Scientist: Which surface of the target does this minibinder cover?

Colleague: It covers a patch of loops and flanking helices on an ABC transporter protein from the Terrabacteria group, where leucines, prolines and aromatic rings lie among arginines. All structures and binding changes here are computed, and no measurement confirms them.

Scientist: The target sequence is MLHVIGAMDTPDAGSVIVGGSEVTALSRGQQAAYRRTIGFVFQRFHLLPALSVRDNVAAPVLPYRTPYDKFARADELLNAVGLGDRGNSLPSRLSGGEQQRVAIARALINAPGLLLADEPTGNLDSVTGAGIVGLILDLRRDREMTVLVATHDPLVAGRCDRVIRLRDGRVVERVQS

The starting binder is DQPITTRIIIFRGRGRARANVYYYDENGEFLYRVRLPAETREAVKEQVRELAWLAFGVHIKLN

A model of the two together, with the target as the first chain:
Amino acid sequence: MLHVIGAMDTPDAGSVIVGGSEVTALSRGQQAAYRRTIGFVFQRFHLLPALSVRDNVAAPVLPYRTPYDKFARADELLNAVGLGDRGNSLPSRLSGGEQQRVAIARALINAPGLLLADEPTGNLDSVTGAGIVGLILDLRRDREMTVLVATHDPLVAGRCDRVIRLRDGRVVERVQS
Amino acid sequence: DQPITTRIIIFRGRGRARANVYYYDENGEFLYRVRLPAETREAVKEQVRELAWLAFGVHIKLN
């Protein structure tokens, strides 16, 4: 489901509407533009090993003119995820939890209204994963964005405002908060 | 949004591989260069694919 919401996959049937736009009706070029407006966090970190941590955070905006200093914003976001002094480091010097924090900072550089997190703690031990969930919830509050988390971990689901259960791609239960 | 800008990828085979990715604005003015060295050509290609996904939201094919 998150891959359809993120315009990464086409559904077999039905439609998806985000922010008043029918994502499933977009052309390939419109889908690419839509994908740049949302933040993605994956189980795999997808950091570029040849780039510094700071450059990894700025990567999504490097080909565009921006009204702000890209690298100053990257440093601000690194501070927000607790890595303020690591901008010059390479990803290989970071733990898995630290790499995920960089990926979260990267997901925020375009100031998205929607953050999609696909198994964001799946590669992490339980203590580190709890820290990542806490960080995402703090950032949601501080930046007024919607966060959609796909997870099979009931402890992660229990920290969300709503839980929607799926079976074979179909809604089987909704839990209100 | 697309791309361009202009993108140029350079691979050099001297025991290690590298791509240089150049970004240009709509007027053809240079904006930024990303250097992606790695141990193998496949590692370079993977980084270029990831960079294209991050910057443009597209999945590109490389030979």
């Amino acid at each position: 489901m998150l891959h359809v919401i993120g315009a990464m996959d086409t559904p077999d049937a039905g439609s998806v509407i985000v922010g008043g736009s029918e994502v499933t009706a977009l052309s390939r070029g419109q889908q690419a533009a839509y994908r740049r407006t949302i933040g993605f966090v994956f189980q795999r970190f997808h950091l570029l090993p040849a780039l510094s941590v700071r450059d990894n955070v700025a990567a999504p905006v490097l080909p565009y003119r921006t009204p702000y200093d890209k690298f100053a914003r990257a440093d601000e976001l690194l501070n927000a995820v607790g890595l303020g002094d690591r901008g010059n480091s390479l990803p290989s010097r970071l733990s898995g939890g630290e790499q995920q924090r960089v990926a979260i900072a990267r997901a925020l550089i375009n100031a998205p209204g929607l953050l999609l997190a696909d198994e964001p703690t799946g590669n992490l031990d339980s203590v580190t994963g709890a820290g990542i969930v806490g960080l995402i919830l703090d950032l949601r509050r501080d930046r007024e964005m919607t966060v959609l988390v796909a997870t099979h971990d009931p402890l992660v689901a229990g920290r969300c405002d709503r839980v929607i259960r799926l079976r074979d791609g179909r809604v089987v239960e909704r839990v209100q908060s | 949004d697309q791309p361009i800008t202009t993108r140029i990828i350079i691979f050099r085979g001297r025991g290690r591989a590298r791509a240089n990715v150049y970004y240009y604005d709509e007027n053809g003015e240079f904006l930024y260069r990303v250097r992606l060295p790695a141990e193998t050509r496949e590692a370079v290609k993977e980084q270029v694919r990831e960079l294209a996904w991050l910057a443009f939201g597209v999945h590109i094919k490389l030979n």

How do they meet?

Colleague: The binder's second and third strands lie against target Ala50, Leu51, Leu62, Pro63 and Phe71. Its helix reaches target Met8, Leu48, Pro63 and Tyr64. Binder Asp1 and Asp25 form salt bridges with target Arg36 and Arg65, respectively.

Scientist: What does the binder mutation G13R do?

Colleague: Predicted affinity rises, and this variant becomes the current lead. Neither glycine nor arginine at this first-strand position touches the target steadily, though binder Leu31 gains contact with target Tyr64. Arginine suits a strand better than glycine does, so the benefit may come through the fold.

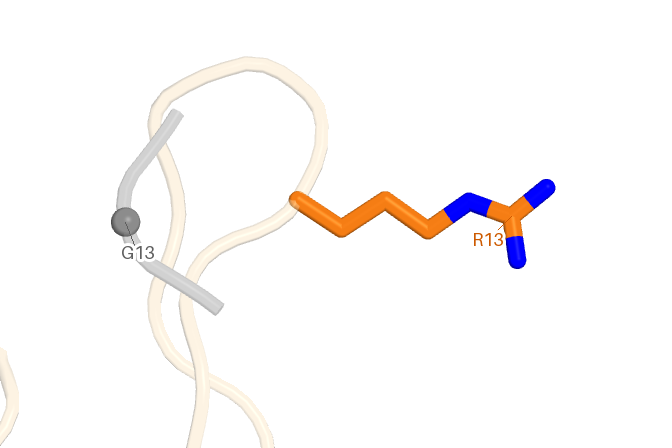
G13R, with the old binder laid onto the new pose and no target residue near enough to draw; close-ups show old side chains gray, new ones orange and target residues blue. In every panel, a dashed line is a polar contact in that particular model; some don't hold up in repeat predictions, and the text doesn't count them.

Scientist: And R35P?

Colleague: It ranks far lower than the current lead. Binder Arg35, in the third strand, only grazes target Ala50 and Leu51, yet with proline the model finds no reliable placement. Losing such light contacts doesn't explain that.

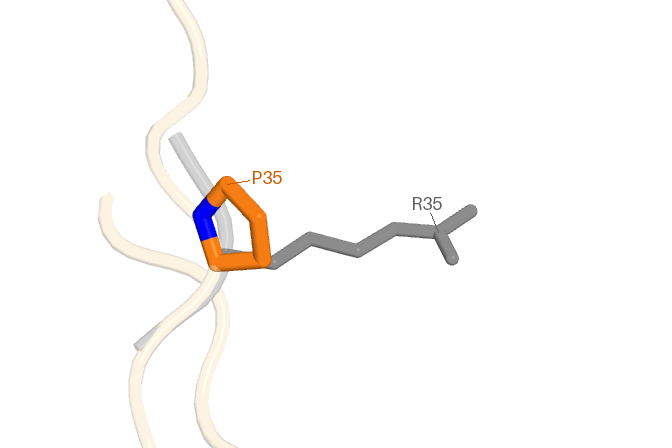
R35P, with no target residue close enough to draw.

Scientist: What about L31A?

Colleague: That is predicted to be very harmful. Binder Leu31, also in the third strand, rests against target Tyr64 and Arg65, and with alanine the complex becomes uncertain. A methyl group probably cannot replace leucine's packing, whether against the target or within the binder.

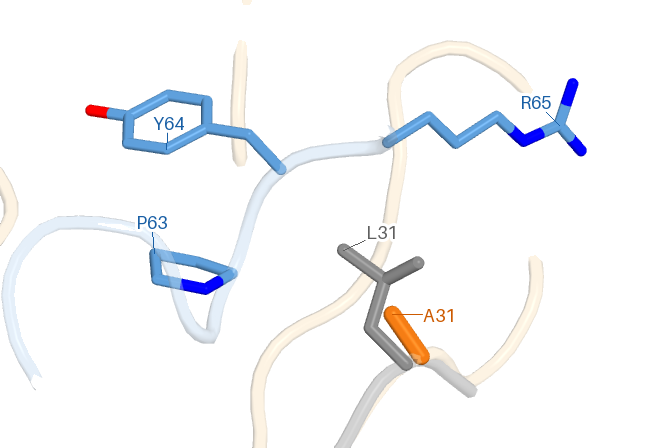
L31A beside target Pro63, Tyr64 and Arg65.

Scientist: Suppose R35P, P37V and W53M come together?

Colleague: Predicted binding is improved, and all three enter the current lead. Binder Pro35 sits against target Leu51, and Val37 keeps the old proline's contact with target Ala50. In the helix, binder Trp53 touched target Met8 and Phe42, while the flexible Met53 touches target Met8 and Arg35. No single mutation can take the credit, but the effect of R35P evidently depends on its company.

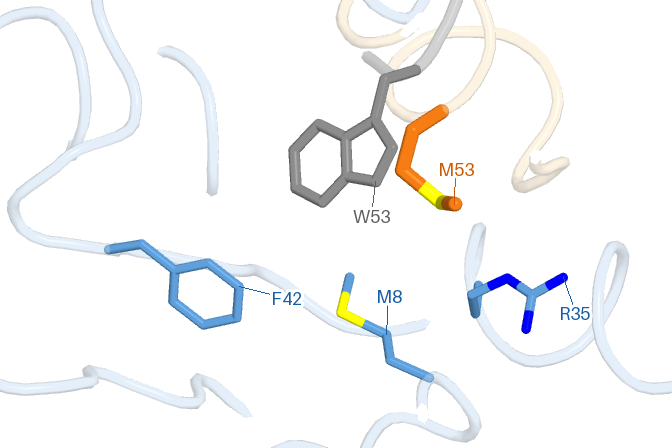
W53M with target Met8, Arg35 and Phe42.

Scientist: How does V37A with L54K fare?

Colleague: Predicted affinity falls sharply, and no dependable pose emerges. In the current lead, binder Val37 covers target Ala50, and Leu54 in the helix meets target Pro60 and Arg106. Alanine offers less surface, and lysine would put a positive charge near an arginine. Either could be responsible.

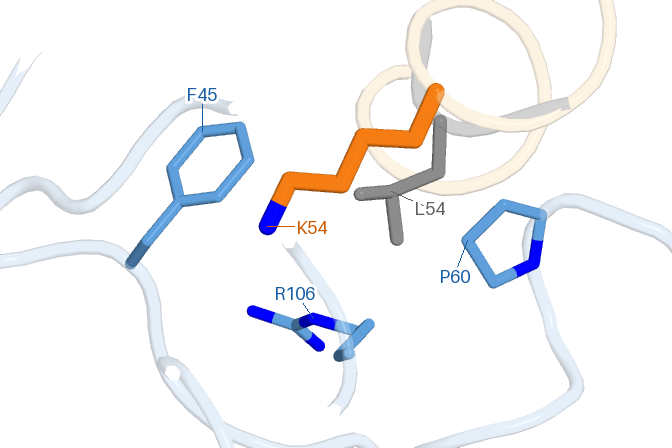
L54K laid onto the earlier pose, near target Phe45, Pro60 and Arg106.

Scientist: And Y23W with F56Y?

Colleague: The pair is expected to hurt. In the second strand, binder Trp23 keeps the tyrosine's contacts with target Leu62 and Pro63. In the helix, Phe56 nestled against target Pro63 and Tyr64, whereas Tyr56 only brushes them. The added hydroxyl may fit poorly, though the tryptophan could also contribute.

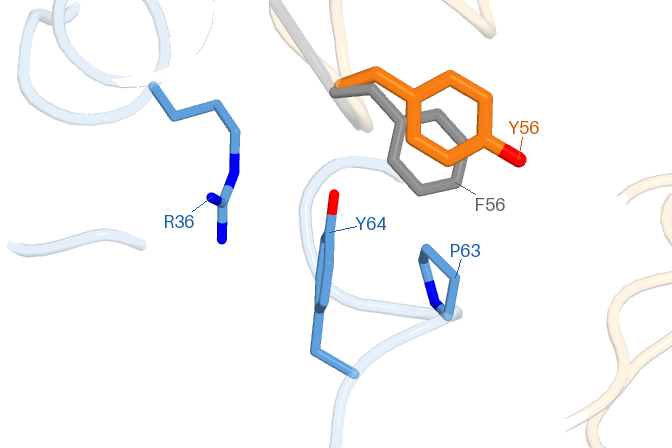
F56Y near target Arg36, Pro63 and Tyr64.

Scientist: What happens with A43G and E50T?

Colleague: This variant ranks higher and becomes the current lead. Both positions are in the binder's helix, and position 43 makes no steady contact either way. Binder Glu50 skimmed target Phe45 and His46, and Thr50 skims target His46 and Leu48. Those contacts leave the gain unexplained.

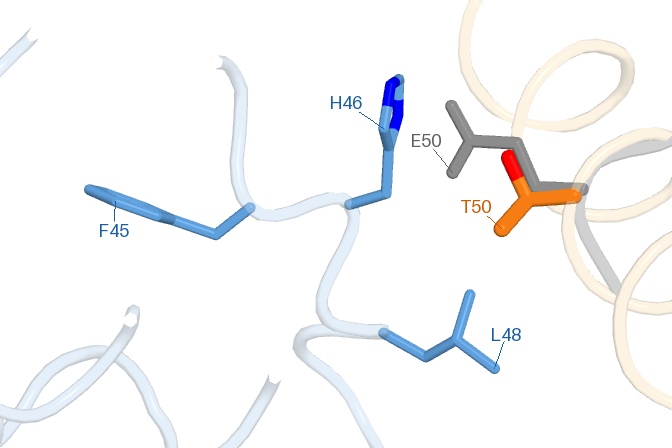
E50T near target Phe45, His46 and Leu48.

Scientist: Take P35L, L36Y and A55I.

Colleague: Predicted binding is greatly reduced, with no trustworthy pose. In the current lead, binder Pro35 and Leu36 touch target Leu51 and Leu48, respectively. Binder Ala55, near the helix end, sits on target Pro63 and makes a backbone hydrogen bond to target Tyr64. All three replacements are bulkier, so crowding is plausible, but I can't say where.

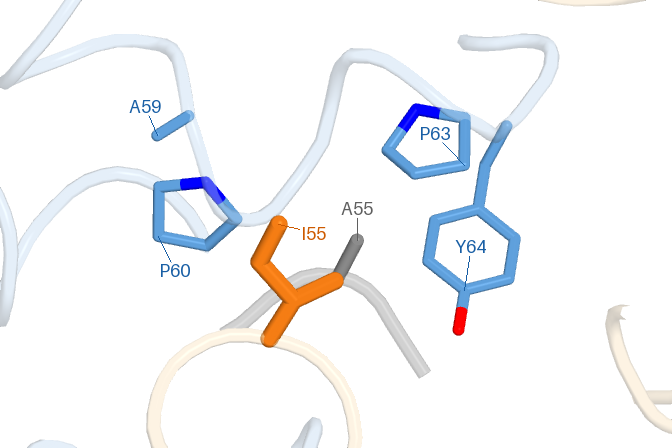
A55I among target Ala59, Pro60, Pro63 and Tyr64.

Scientist: What about T5S, H59D and N63R?

Colleague: Predicted binding is essentially unchanged, so the current lead stays. Binder positions 5, in the first strand, and 63, in the tail, have no steady target contact before or after. Binder His59, also in the tail, touched target Met8. Aspartate gives that up, which suggests the contact is dispensable.

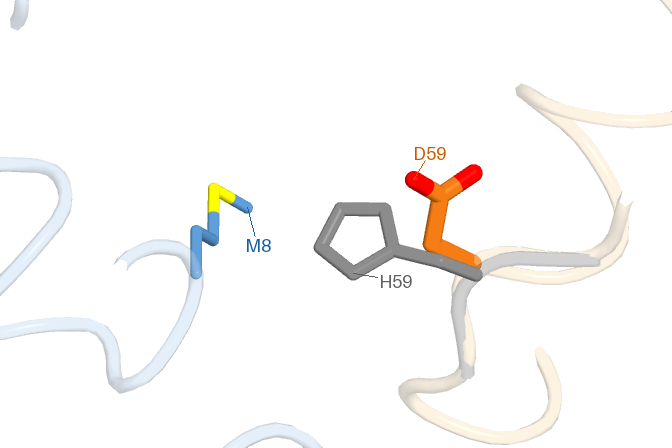
H59D with target Met8.

Scientist: And D1G with L36F?

Colleague: Together they are predicted to be harmful. Glycine at the binder's N-terminus removes the salt bridge to target Arg36. Binder Phe36 still reaches target Leu48, but its neighbours Pro35 and Val37 lose target Leu51 and Ala50. The missing charge or a strand displaced by the larger ring could account for it.

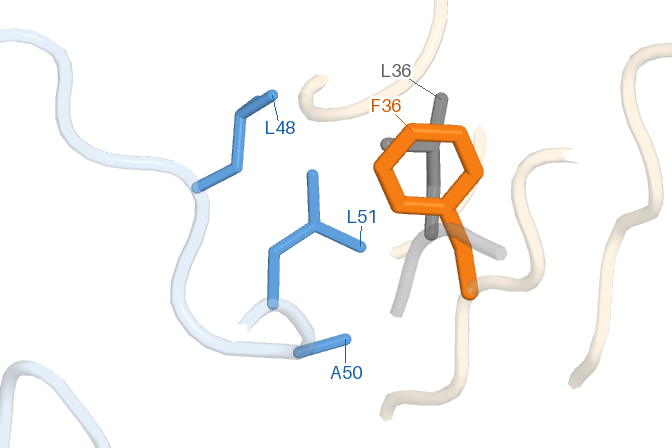
L36F beside target Leu48, Ala50 and Leu51.

Scientist: What does A55E do?

Colleague: It ranks much lower. Binder Glu55 keeps the alanine's contact with target Pro63 and the backbone bond to Tyr64, and adds target Pro60. However, binder Tyr23 loses target Leu62, and binder Tyr32 loses target Phe71. I infer that a long, charged side chain suits this snug, nonpolar spot badly and disturbs the nearby packing.

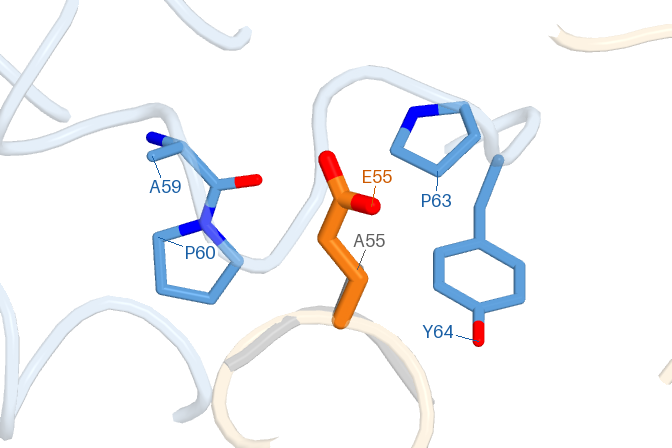
A55E among target Ala59, Pro60, Pro63 and Tyr64.

Scientist: And Y23F?

Colleague: Predicted affinity falls. Binder Phe23 lies on target Leu62 and Pro63 just as tyrosine does, and the binder even gains contacts elsewhere. The hydroxyl seems to matter, but the contacts don't show why.

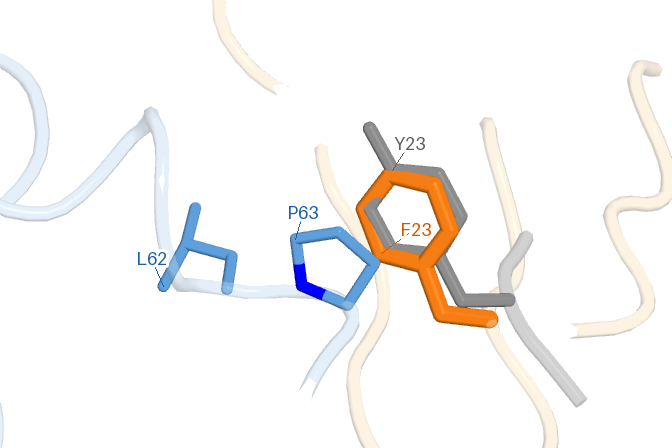
Y23F against target Leu62 and Pro63.

Scientist: How about D1E, Q47L and F56L?

Colleague: They are expected to hurt badly. Binder Glu1 preserves the salt bridge to target Arg36. In the helix, Leu47 has only a glancing hold on target Leu48 and Pro49, where glutamine packed. Binder Leu56 meets target Arg35 instead of Pro63 and Tyr64, and binder Met53 loses both its partners. Phenylalanine's flat ring may help seat the helix, though this variant doesn't isolate it.

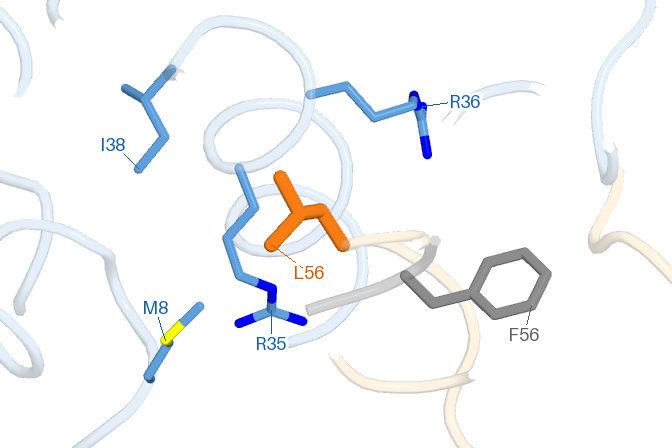
F56L, with the old binder laid onto the new pose, near target Met8, Arg35, Arg36 and Ile38.

Scientist: What comes of T50N and M53E?

Colleague: Predicted binding is reduced. Binder Asn50 settles against target His46, which threonine only skimmed. Binder Glu53, though, hardly reaches target Met8 and loses the methionine's contact with target Arg35. Despite that nearby positive charge, the site may prefer a nonpolar side chain, although the asparagine could share the blame.

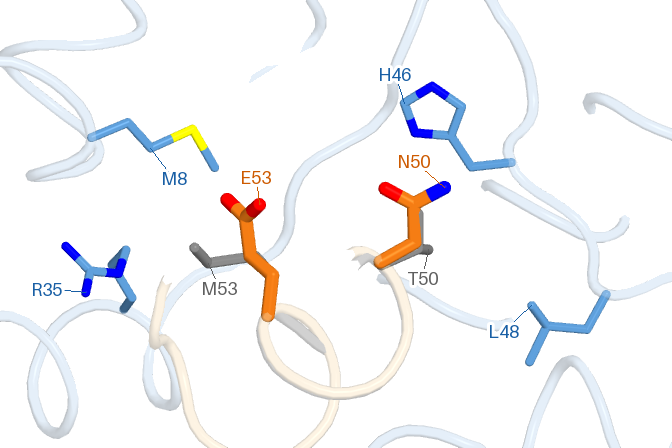
M53E and T50N with target Met8, Arg35, His46 and Leu48.

Scientist: And P3K?

Colleague: It is predicted to be helpful, and joins the current lead. Neither residue at this position in the N-terminal loop contacts the target steadily. Next door, binder Gln2 now lies against target Tyr64 and hydrogen-bonds to the backbone of target Arg65. Removing the rigid proline may let the loop settle there.

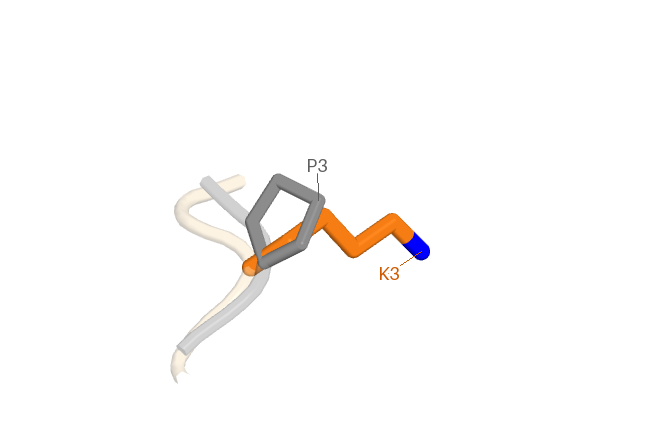
P3K, with no target residue within drawing range.

Scientist: What about Y32E with K45E?

Colleague: That variant ranks lower. Binder Tyr32, in the third strand, spans target Leu62 and Phe71, while glutamate keeps only Leu62. Binder Tyr23 also loses target Leu62. Position 45, in the helix, has no steady contact either way. The lost aromatic packing is the likelier cause, though the charge changes may matter too.

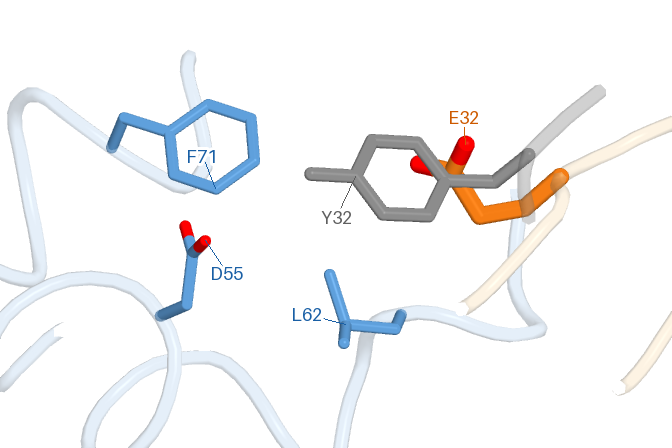
Y32E near target Asp55, Leu62 and Phe71.

Scientist: And Y23V, L31Q and G57V?

Colleague: Predicted affinity falls steeply. Binder Val23 still touches target Leu62 and Pro63. Leu31 grazed target Pro63 and Arg65, while Gln31 grazes target Leu62 and Lys70. Just past the helix, Val57 loses the glycine's backbone hydrogen bond to target Arg35, and binder Gln2 lets go of target Arg65. Glycine may allow a turn that valine resists, but the three effects can't be separated.

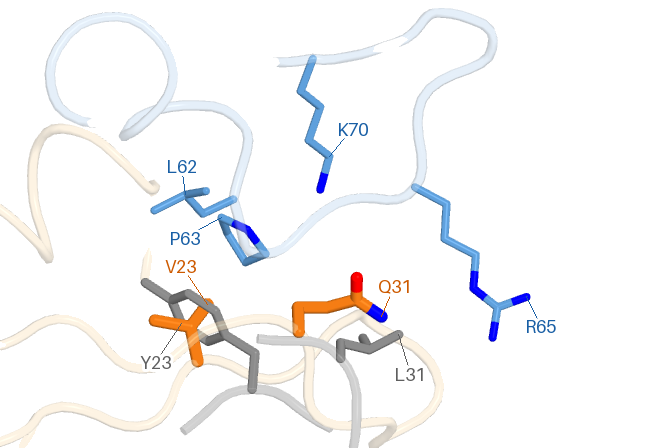
Y23V and L31Q with target Leu62, Pro63, Arg65 and Lys70.

Scientist: What does A55P do?

Colleague: Predicted binding is severely reduced. Binder Pro55 meets target Arg35 and Pro60, giving up the alanine's contact with Pro63 and its backbone bond to Tyr64. The salt bridge from binder Asp25 to target Arg65 also disappears. Proline probably distorts the helix end. Along with the glutamate result, that points to a need for a small, helix-friendly residue.

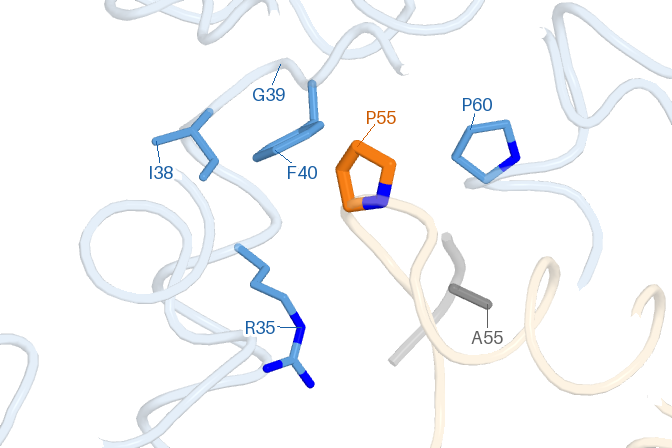
A55P, with the old binder laid onto the new pose, near target Arg35, Ile38, Gly39, Phe40 and Pro60.

Scientist: Which design is best overall?

Colleague: The one carrying P3K, G13R, R35P, P37V, A43G, E50T and W53M. It ranks far higher than the start, and its predicted interface is confident. Its sequence is DQKITTRIIIFRRRGRARANVYYYDENGEFLYRVPLVAETREGVKEQVRTLAMLAFGVHIKLN

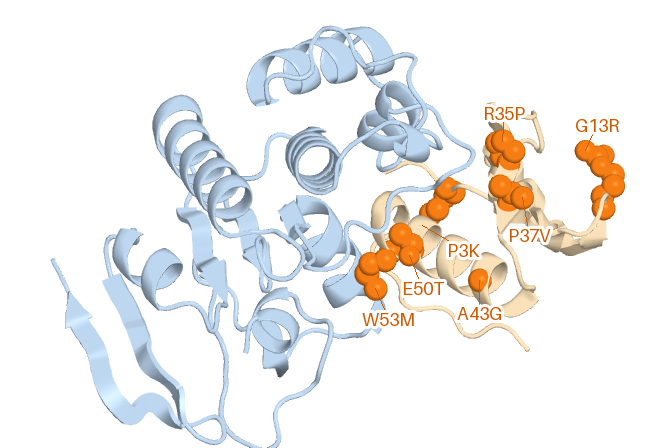
The final complex, with the target pale blue, the binder pale orange and side chains that differ from the start as orange spheres.

Scientist: So what does this target want from a binder?

Colleague: The predictions favor close packing around target Leu62, Pro63 and Tyr64. That means tyrosine at binder position 23, alanine at 55 and, on evidence from combined mutations, aromatic rings at 32 and 56. Backbone hydrogen bonds from binder Gln2, Ala55 and Gly57, and the salt bridge from Asp25, add polar anchors.

Nonpolar binder residues at 34 through 37 cover target Leu48, Ala50 and Leu51, with Gln47 alongside. Binder Met53 and Leu54 pack against target Met8 and Pro60 and the neighbouring arginines. Positions without steady contact matter too, as lysine at 3 and arginine at 13 show.

The predictions disfavor glutamate or proline at 55, alanine at 31, removing the hydroxyl at 23, and proline at 35 without its accompanying mutations. Less certainly, they also disfavor charges at 32, 53 and 54, and larger rings at 36 and 56.